# A nanobody against the prolyl isomerase Pin4

The target was the eukaryotic peptidyl-prolyl cis-trans isomerase Pin4: MAPKNNAKGGDKKGKGKDASEGDKGKGGGKGLKPATSINVRHILCEKFSKKEEALEKLRNGAKFDDVAREYSEDKARQGGSLGWKVRGSLNADFEKAAYELEPSTTANPKYVEVKTGFGYHIIMVEGRK

The starting binder was a nanobody (VHH) of 123 residues: EVQLVESGGGLVQPGGSLRLSCAASGFTFSDYSMSWVRQAPGKGLEWIGTISKGGRTGYNPSLKSLVTISRDNSKNTLYLQMNSLRAEDTATYYCAASDSIIMSRHDLGDPYWGQGTTVTVSS

Predicted complex (target, then binder):
């Protein structure tokens, strides 16, 4: 049986404090804080052409979860939501891409494409912790 | 009520083959991805593989050459074919039904589980 896990919350509100001075070290680069879990959605399509239709809807401003309900061949009824997933619990290529995403909302999604043995994925992340 | 019932387990000699079945009822079988997972005595769960509702499969790399997963949606039945069985394949074998297909050794989600069928590989 799969074990249940409870993680008690201790979230930290991000603070976008501008650093008006160049600090010593690396120039540029935006860093995501390290995370051990992500709240992730995806749209899965086995056919390339169906995935391209889904992408066109996203480019035209459709909400990610609405596109998932129409196009996704996995978790469509949940708007593509996989929920919170700990690092190491997802397909390796999918997970690598997902952990590089900045969090976003279904109304203004940031997303990436990955192909796995199950087909073509469009992935977004709603949270990191 | 959702039911998943595994069958086909038993005692088999090393080098033998076995086909397990999982009969599903109480949900629309063709809408779910299906997985096989096993648990050897005293060990944790080990994902064997998953078959999508469209029939595409993904396997645990360490088991890929030994197993084949198939499904027959007209019979609401999932199958696991195992070949060249070894003593370390002794385990309880579970089927699982989930509406998520992104699975790895640790990505079991919250599926419906079967009761399991025991396979013992022993001379």
């Amino acid at each position: 049986m799969a074990p249940k896990n409870n993680a008690k919350g201790g979230d930290k509100k991000g603070k976008g404090k501008d650093a008006s001075e160049g600090d010593k070290g690396k120039g540029g680069g935006k860093g995501l804080k390290p995370a051990t879990s992500i709240n992730v959605r995806h749209i899965l399509c086995e056919k390339f052409s169906k995935k391209e239709e889904a992408l066109e809807k996203l480019r035209n401003g459709a909400k990610f979860d609405d596109v998932a309900r129409e196009y996704s061949e996995d978790k469509a009824r949940q708007g593509g939501s996989l929920g919170w997933k700990v690092r190491g619990s997802l397909n390796a290529d999918f997970e690598k891409a997902a952990y590089e995403l900045e969090p976003s909302t279904t109304a203004n999604p940031k997303y990436v494409e990955v192909k796995t043995g199950f087909g073509y994925h469009i992935i977004m992340v709603e949270g990191r912790k | 009520e959702v039911q998943l019932v595994e069958s086909g387990g038993g005692l088999v000699q090393p080098g033998g083959s076995l086909r397990l079945s999982c009969a599903a009822s109480g949900f629309t079988f063709s809408d779910y991805s299906m997985s096989w997972v096993r648990q050897a005595p005293g060990k944790g769960l080990e994902w064997i593989g998953t078959i999508s509702k469209g029939g595409r499969t993904g396997y645990n790399p360490s088991l890929k050459s030994l197993v084949t997963i198939s499904r027959d949606n007209s019979k609401n039945t999932l199958y696991l074919q195992m070949n060249s069985l070894r003593a370390e394949d002794t385990a309880t074998y579970y089927c699982a039904a989930s509406d998520s297909i992104i699975m790895s050794r640790h990505d079991l989600g919250d599926p419906y589980w079967g009761q399991g069928t025991t396979v013992t590989v022993s001379s």

The site on Pin4 included strand residues His42, Leu82, Lys85 and His121, the helical Phe94, the lysine-rich N-terminal segment, and loops bearing Glu46, Asp74, Lys75, Ser89, Leu90, Gly117 and Phe118. Numbering is sequential along each chain and follows no antibody scheme.

All structures and binding effects here were computed, and none was measured. Each step altered the working design, meaning the best one so far. At first this was the starting nanobody, which could not be placed on the target with confidence.

## The front of CDR3

Step 1 made Asp99Tyr, Ile101Val and Ile102His in the binder, and the predicted effect on binding was unfavorable. The changes removed a charge, shortened one aliphatic side chain and replaced another with a polar ring. Neither version had a reliable pose, so contacts could not explain the result.

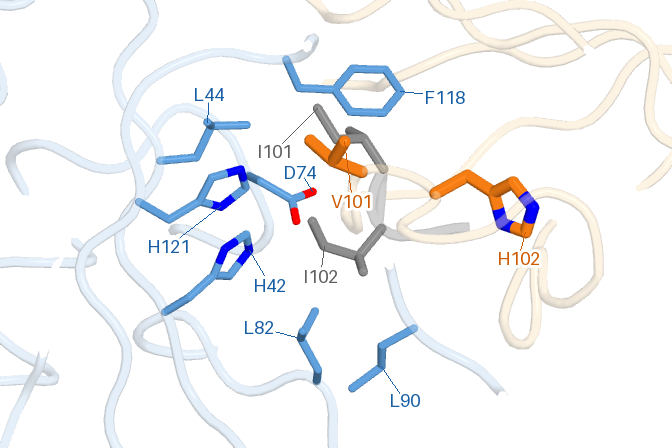
Ile102His and Ile101Val, with old side chains gray, new ones orange and target residues, including His42, Asp74, Leu82 and Phe118, blue. Dashes in these pictures mark polar contacts in a single prediction; the description keeps to bonds found in a majority of the models.

Step 2 combined Ser100Met, Ile101Arg and Ile102Leu, which hurt modelled binding. The loop gained bulk and a positive charge, but its position on the target remained uncertain and no single change could be blamed.

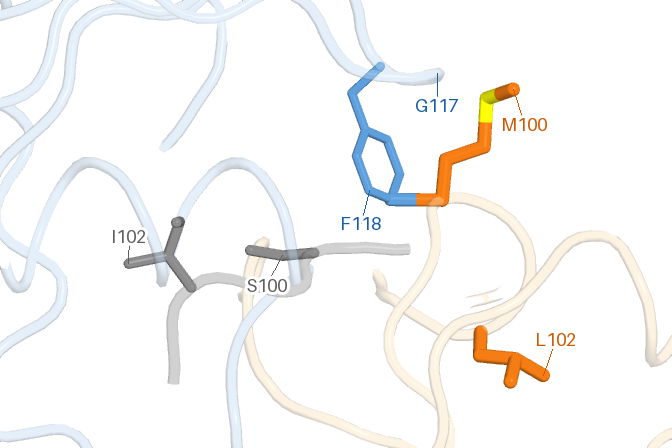
Ile102Leu and Ser100Met near target Gly117 and Phe118, with the old binder laid onto the new pose.

Carrying Asp99Ala, Ile101Arg and Asp107Glu in step 3, the binder was expected to attach less firmly. A more positive loop might suit this lysine-rich target poorly, though there was no dependable pose to support that idea. The starting sequence stayed the working design.

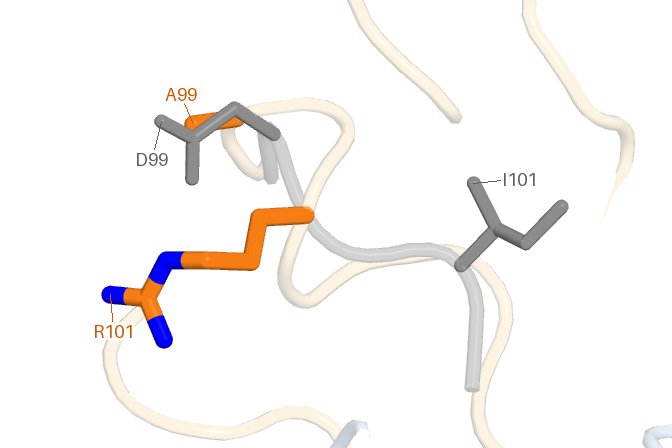
Ile101Arg and Asp99Ala, with the old binder laid onto the new pose and no target residue close enough to draw.

## The CDR2 loop

With Arg56Trp alone, in step 4, predicted affinity fell. A flexible cation gave way to a large aromatic ring, and the binder still found no settled position.

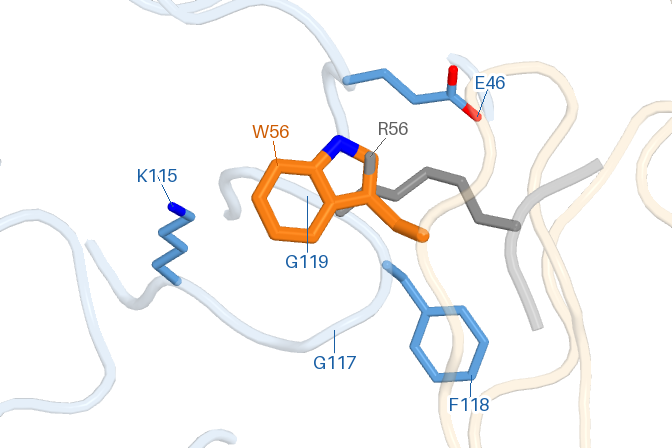
Arg56Trp beside target Glu46, Lys115, Gly117 and Phe118.

For the Arg56Tyr variant of step 5, the computed strength of binding probably shrank. Again there were no trustworthy contacts to read. Neither aromatic residue appeared to improve on arginine, and Arg56 was kept.

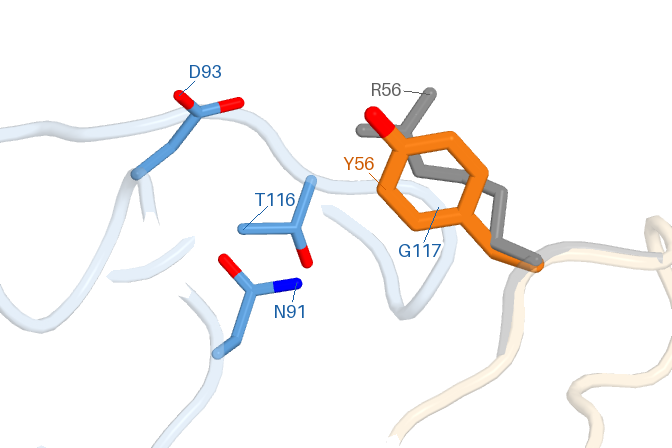
Arg56Tyr near target Asn91, Asp93, Thr116 and Gly117, with the old binder laid onto the new pose.

Step 6, Gly58Val, greatly improved predicted affinity. The binder now had a well-defined pose, with Val58 resting against target Gly117 and Phe118. Valine supplies a compact nonpolar surface that can lie close to a glycine backbone and an aromatic ring, and it also restricts a backbone that glycine leaves flexible. Either property may have contributed. As the only change, it earned the credit, and this variant became the working design.

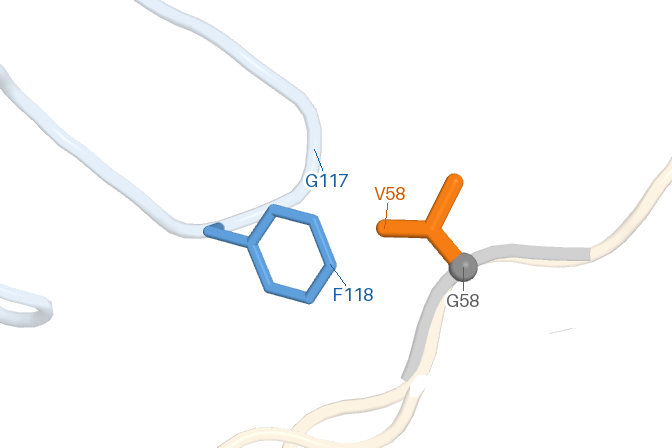
Gly58Val against target Gly117 and Phe118, with the old binder laid onto the new pose.

## CDR2 and CDR3 across the site

Step 7 introduced Ser52Lys, Asp99Phe and Arg105Lys, and the computed effect on binding was strongly unfavorable. In the working design, Ser52 hydrogen-bonded to target Glu46 and lay against target Phe118, while Asp99 formed a salt bridge with target Lys75. Arg105 had no lasting contact. The variant lost its defined pose. Phenylalanine cannot keep a salt bridge, and lysine may have been too long for the serine's place, but these effects were not separated.

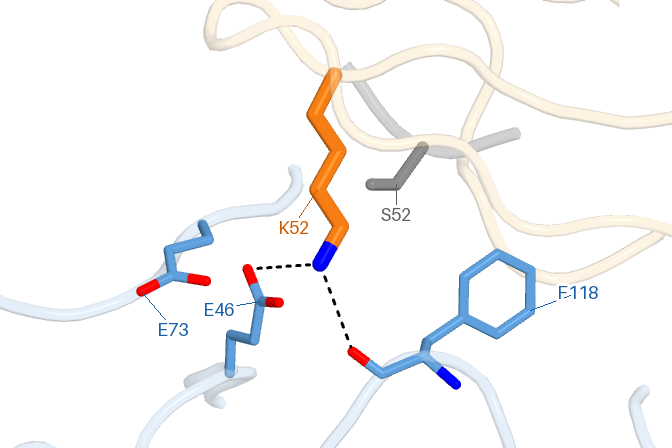
Ser52Lys among target Glu46, Glu73 and Phe118.

Step 8 tested Ser104Thr, Asp107Phe and Tyr112Asp, which badly hurt predicted binding. Ser104 had hydrogen-bonded to the backbone of target Gly88, paired its own backbone with that of target Ser89, and nestled against that serine and target Leu90. Asp107 had only grazed target Ser89, and Tyr112 had no regular partner. So close a fit might not admit threonine's extra methyl, although the variant could not be placed reliably and the other changes may have mattered too.

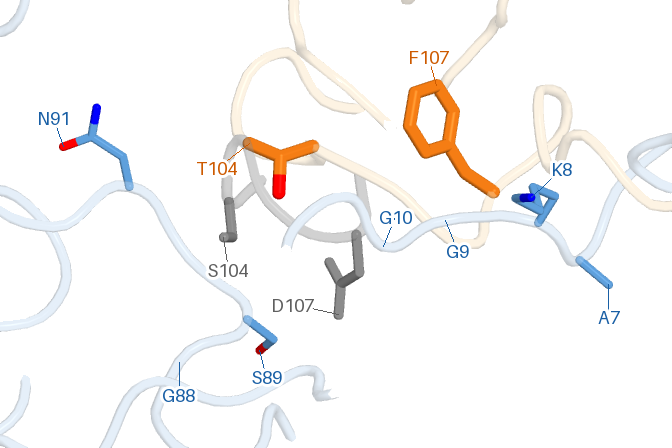
Ser104Thr and Asp107Phe near target Lys8, Gly88, Ser89 and Asn91, with the variant laid onto the earlier pose.

Carrying only Ser100Leu, in step 9, the binder was expected to attach far less firmly. Ser100 had made a hydrogen bond to target Asp74 and leaned on target Lys75, and with leucine no convincing pose remained. The likely reading is that this charged patch favors a small polar residue over a bulky hydrocarbon.

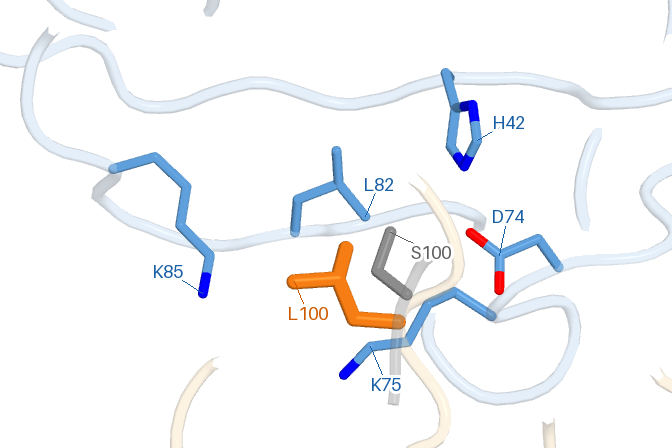
Ser100Leu with target His42, Asp74, Lys75, Leu82 and Lys85.

With Val58Thr, Ile102Glu and Asp107Asn in step 10, modelled affinity fell sharply. Ile102 had sat among target His42, Leu82, Asn91, Phe94 and His121, sharing a backbone hydrogen bond with that asparagine. Burying a carboxylate in this largely nonpolar pocket would probably be costly. Threonine also put a hydroxyl where Val58 had met target Gly117 and Phe118, whereas Asp107 had little contact to lose. The pose became uncertain, and the blame could not be divided.

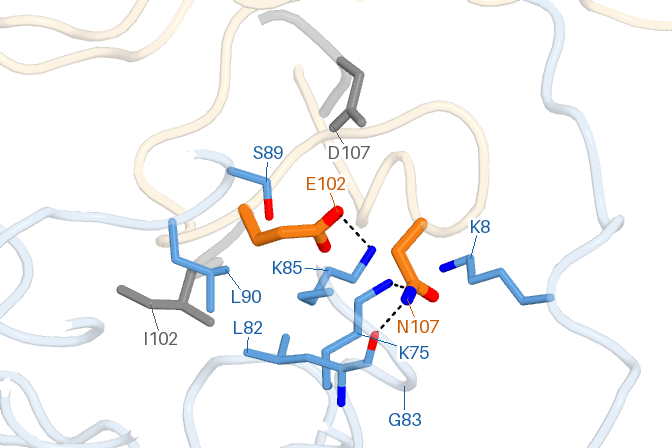
Ile102Glu and Asp107Asn with target residues including Lys75, Leu82, Ser89 and Leu90.

For the step 11 variant, with Thr50Ile, Ser52Arg and Asp110Val, predicted binding strength shrank greatly. Thr50 and Ser52 had both touched target Phe118, while Asp110 had no persistent contact. Arginine might in principle have paired with the serine's partner, target Glu46, yet no clear pose emerged. As in step 7, crowding at position 52 was plausible but unproven.

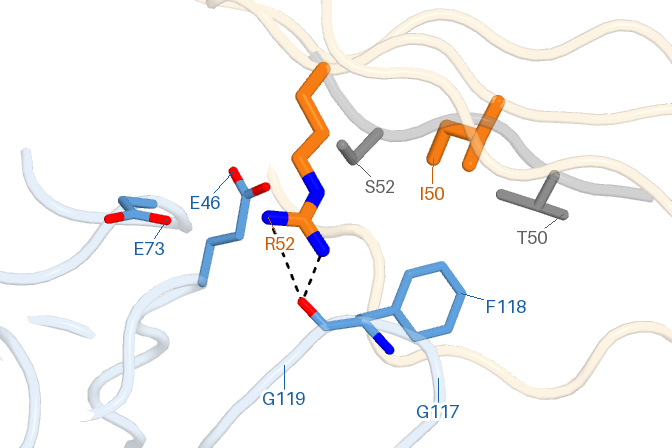
Ser52Arg and Thr50Ile near target Glu46, Glu73, Gly117 and Phe118.

In step 12, Val58Gly, Ser100Gly and Gly109Glu greatly weakened computed affinity. The variant gave up both the valine against target Gly117 and Phe118 and the serine that bonded to target Asp74, while Gly109 had made no stable contact. The loss of a defined pose was consistent with steps 6 and 9, where positions 58 and 100 had each mattered alone.

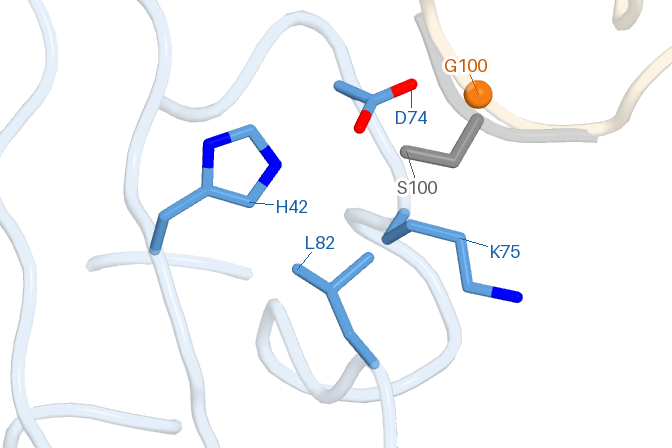
Ser100Gly near target His42, Asp74, Lys75 and Leu82, with the variant laid onto the earlier pose.

Step 13 made Ser52Thr, Arg56Lys and Arg105Lys, and the predicted effect on binding was highly unfavorable. Arg56 had lain against target Glu46 and Phe118 and formed a salt bridge with the glutamate, sharing both partners with Ser52. Arg105 had no steady partner. Although all the changes were conservative, the binder could no longer be placed securely. Lysine lacks arginine's flat guanidinium group and threonine adds a branch, so shape may have counted here as well as charge.

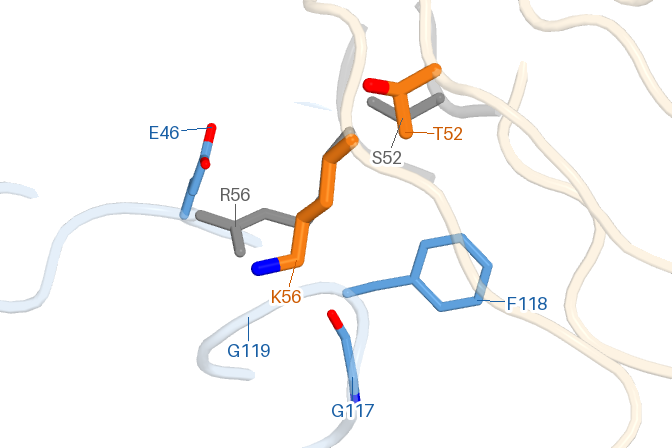
Arg56Lys and Ser52Thr beside target Glu46, Gly117, Phe118 and Gly119.

Step 14 evaluated Ser52Asp, Met103Phe and Ser104Phe, which severely hurt modelled binding. Aspartate put a negative charge where Ser52 had bonded to target Glu46. Rigid rings replaced Met103, which had rested on target Lys85 and Leu90, and the small Ser104 beside target Ser89. Repulsion and crowding were both possible, with no reliable pose to distinguish them. The working design still carried Gly58Val alone.

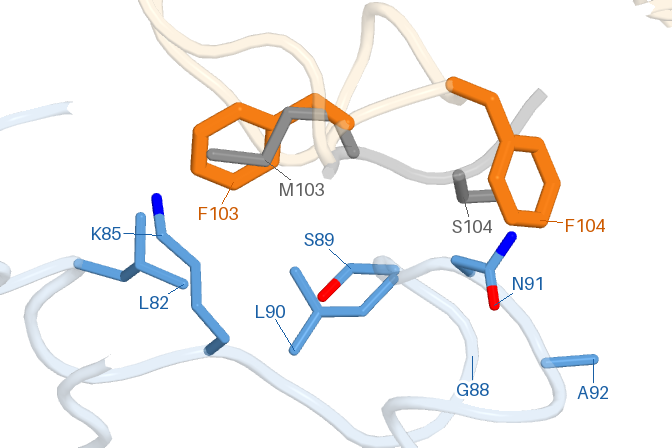
Ser104Phe and Met103Phe with target residues including Lys85, Gly88, Ser89 and Leu90.

## Around the target's Asp74 and Phe94

Carrying Gly54Ser, Ile101Val and Arg105Leu in step 15, the binder was predicted to attach more firmly. Ser54 lightly brushed target Glu46, where glycine had made no lasting contact. Val101 kept the backbone hydrogen bond to target Asp74 and the contact with target Phe118, but no longer pressed against the aspartate. Leu105, like the arginine, had no consistent partner.

In the binder's framework, Gln39 gained a hydrogen bond to the backbone of target Lys4, and Leu45 met target Pro3. These additions may have helped, since the small local differences did not clearly explain the gain. Ile101Val had also been in the rejected set of step 1, and its own contribution remained unknown. All three changes entered the working design.

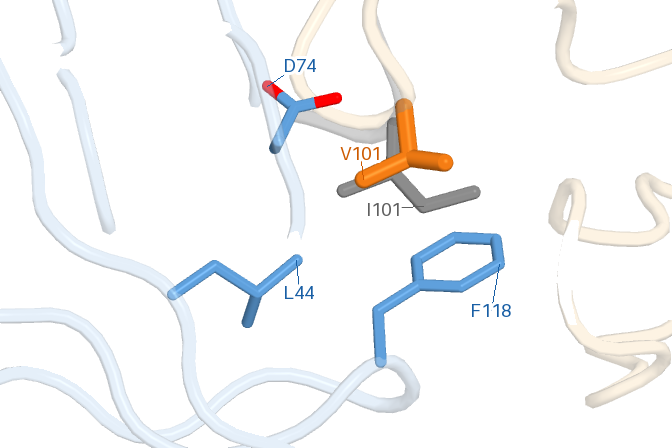
Ile101Val with target Leu44, Asp74 and Phe118.

With Asp99Glu, Ile102Met and Pro111Ala in step 16, predicted affinity rose. The pose shifted, but Glu99 preserved the salt bridge to target Lys75. Met102 stayed against target His42, Leu82 and Phe94 and added target Leu90, giving up the isoleucine's contacts with target Asn91 and His121. Position 111 made no steady contact before or after.

Elsewhere, binder His106 settled against target Val86 and Ser89, and binder Asp110 gained a salt bridge to target Lys85. The salt bridge from binder Asp31 to target Arg77 was lost, as was the packing of binder Ser52 on target Phe118 and binder Met103 on target Lys85. A flexible methionine and the removal of a proline may have let CDR3 resettle, but no change was isolated. All three were kept.

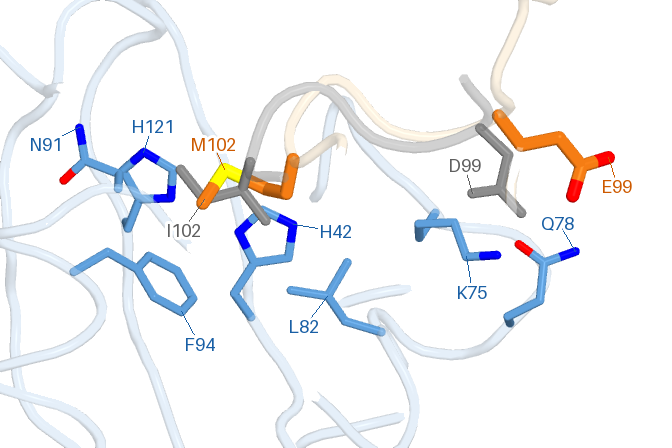
Ile102Met and Asp99Glu with target residues including His42, Lys75, Leu82 and Phe94.

## The whole interface

The best design came from step 16 and carried Gly54Ser, Gly58Val, Asp99Glu, Ile101Val, Ile102Met, Arg105Leu and Pro111Ala. Its interface was modelled with confidence, and its predicted binding was far better than at the start.

Its sequence was: EVQLVESGGGLVQPGGSLRLSCAASGFTFSDYSMSWVRQAPGKGLEWIGTISKSGRTVYNPSLKSLVTISRDNSKNTLYLQMNSLRAEDTATYYCAASESVMMSLHDLGDAYWGQGTTVTVSS

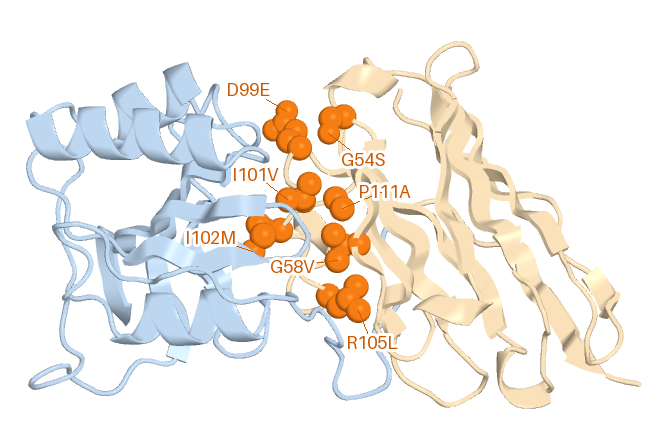
The whole final complex, with the target pale blue, the binder pale orange and side chains that differ from the start as orange spheres.

The predictions favored a binder that surrounded target Phe118, here with Thr50, Arg56, Val58 and Val101. A compact nonpolar residue at binder position 58 had the clearest support. Arg56 and Ser54 supplied polar partners for target Glu46. Every set that replaced binder Ser52 fared far worse, so serine remained the safer choice, although it was not among the final contacts.

In CDR3, the predictions favored an acid at 99 for target Lys75, serine at 100 for target Asp74, and a nonpolar side chain at 102 for the pocket around target Leu82 and Phe94. A small Ser104 and His106 met target Ser89, and Asp110 paired with target Lys85. The target's N-terminal segment lay against binder Gln39, Leu45, Tyr94, Leu108, Trp113 and the backbone of Leu105.

The predictions argued against glycine at 58, leucine at 100 and tryptophan, probably also tyrosine, at 56. Less certainly, because the changes came in groups, they disfavored losing the acid at 99, putting a charge at 102 and adding bulk at 52 or 104.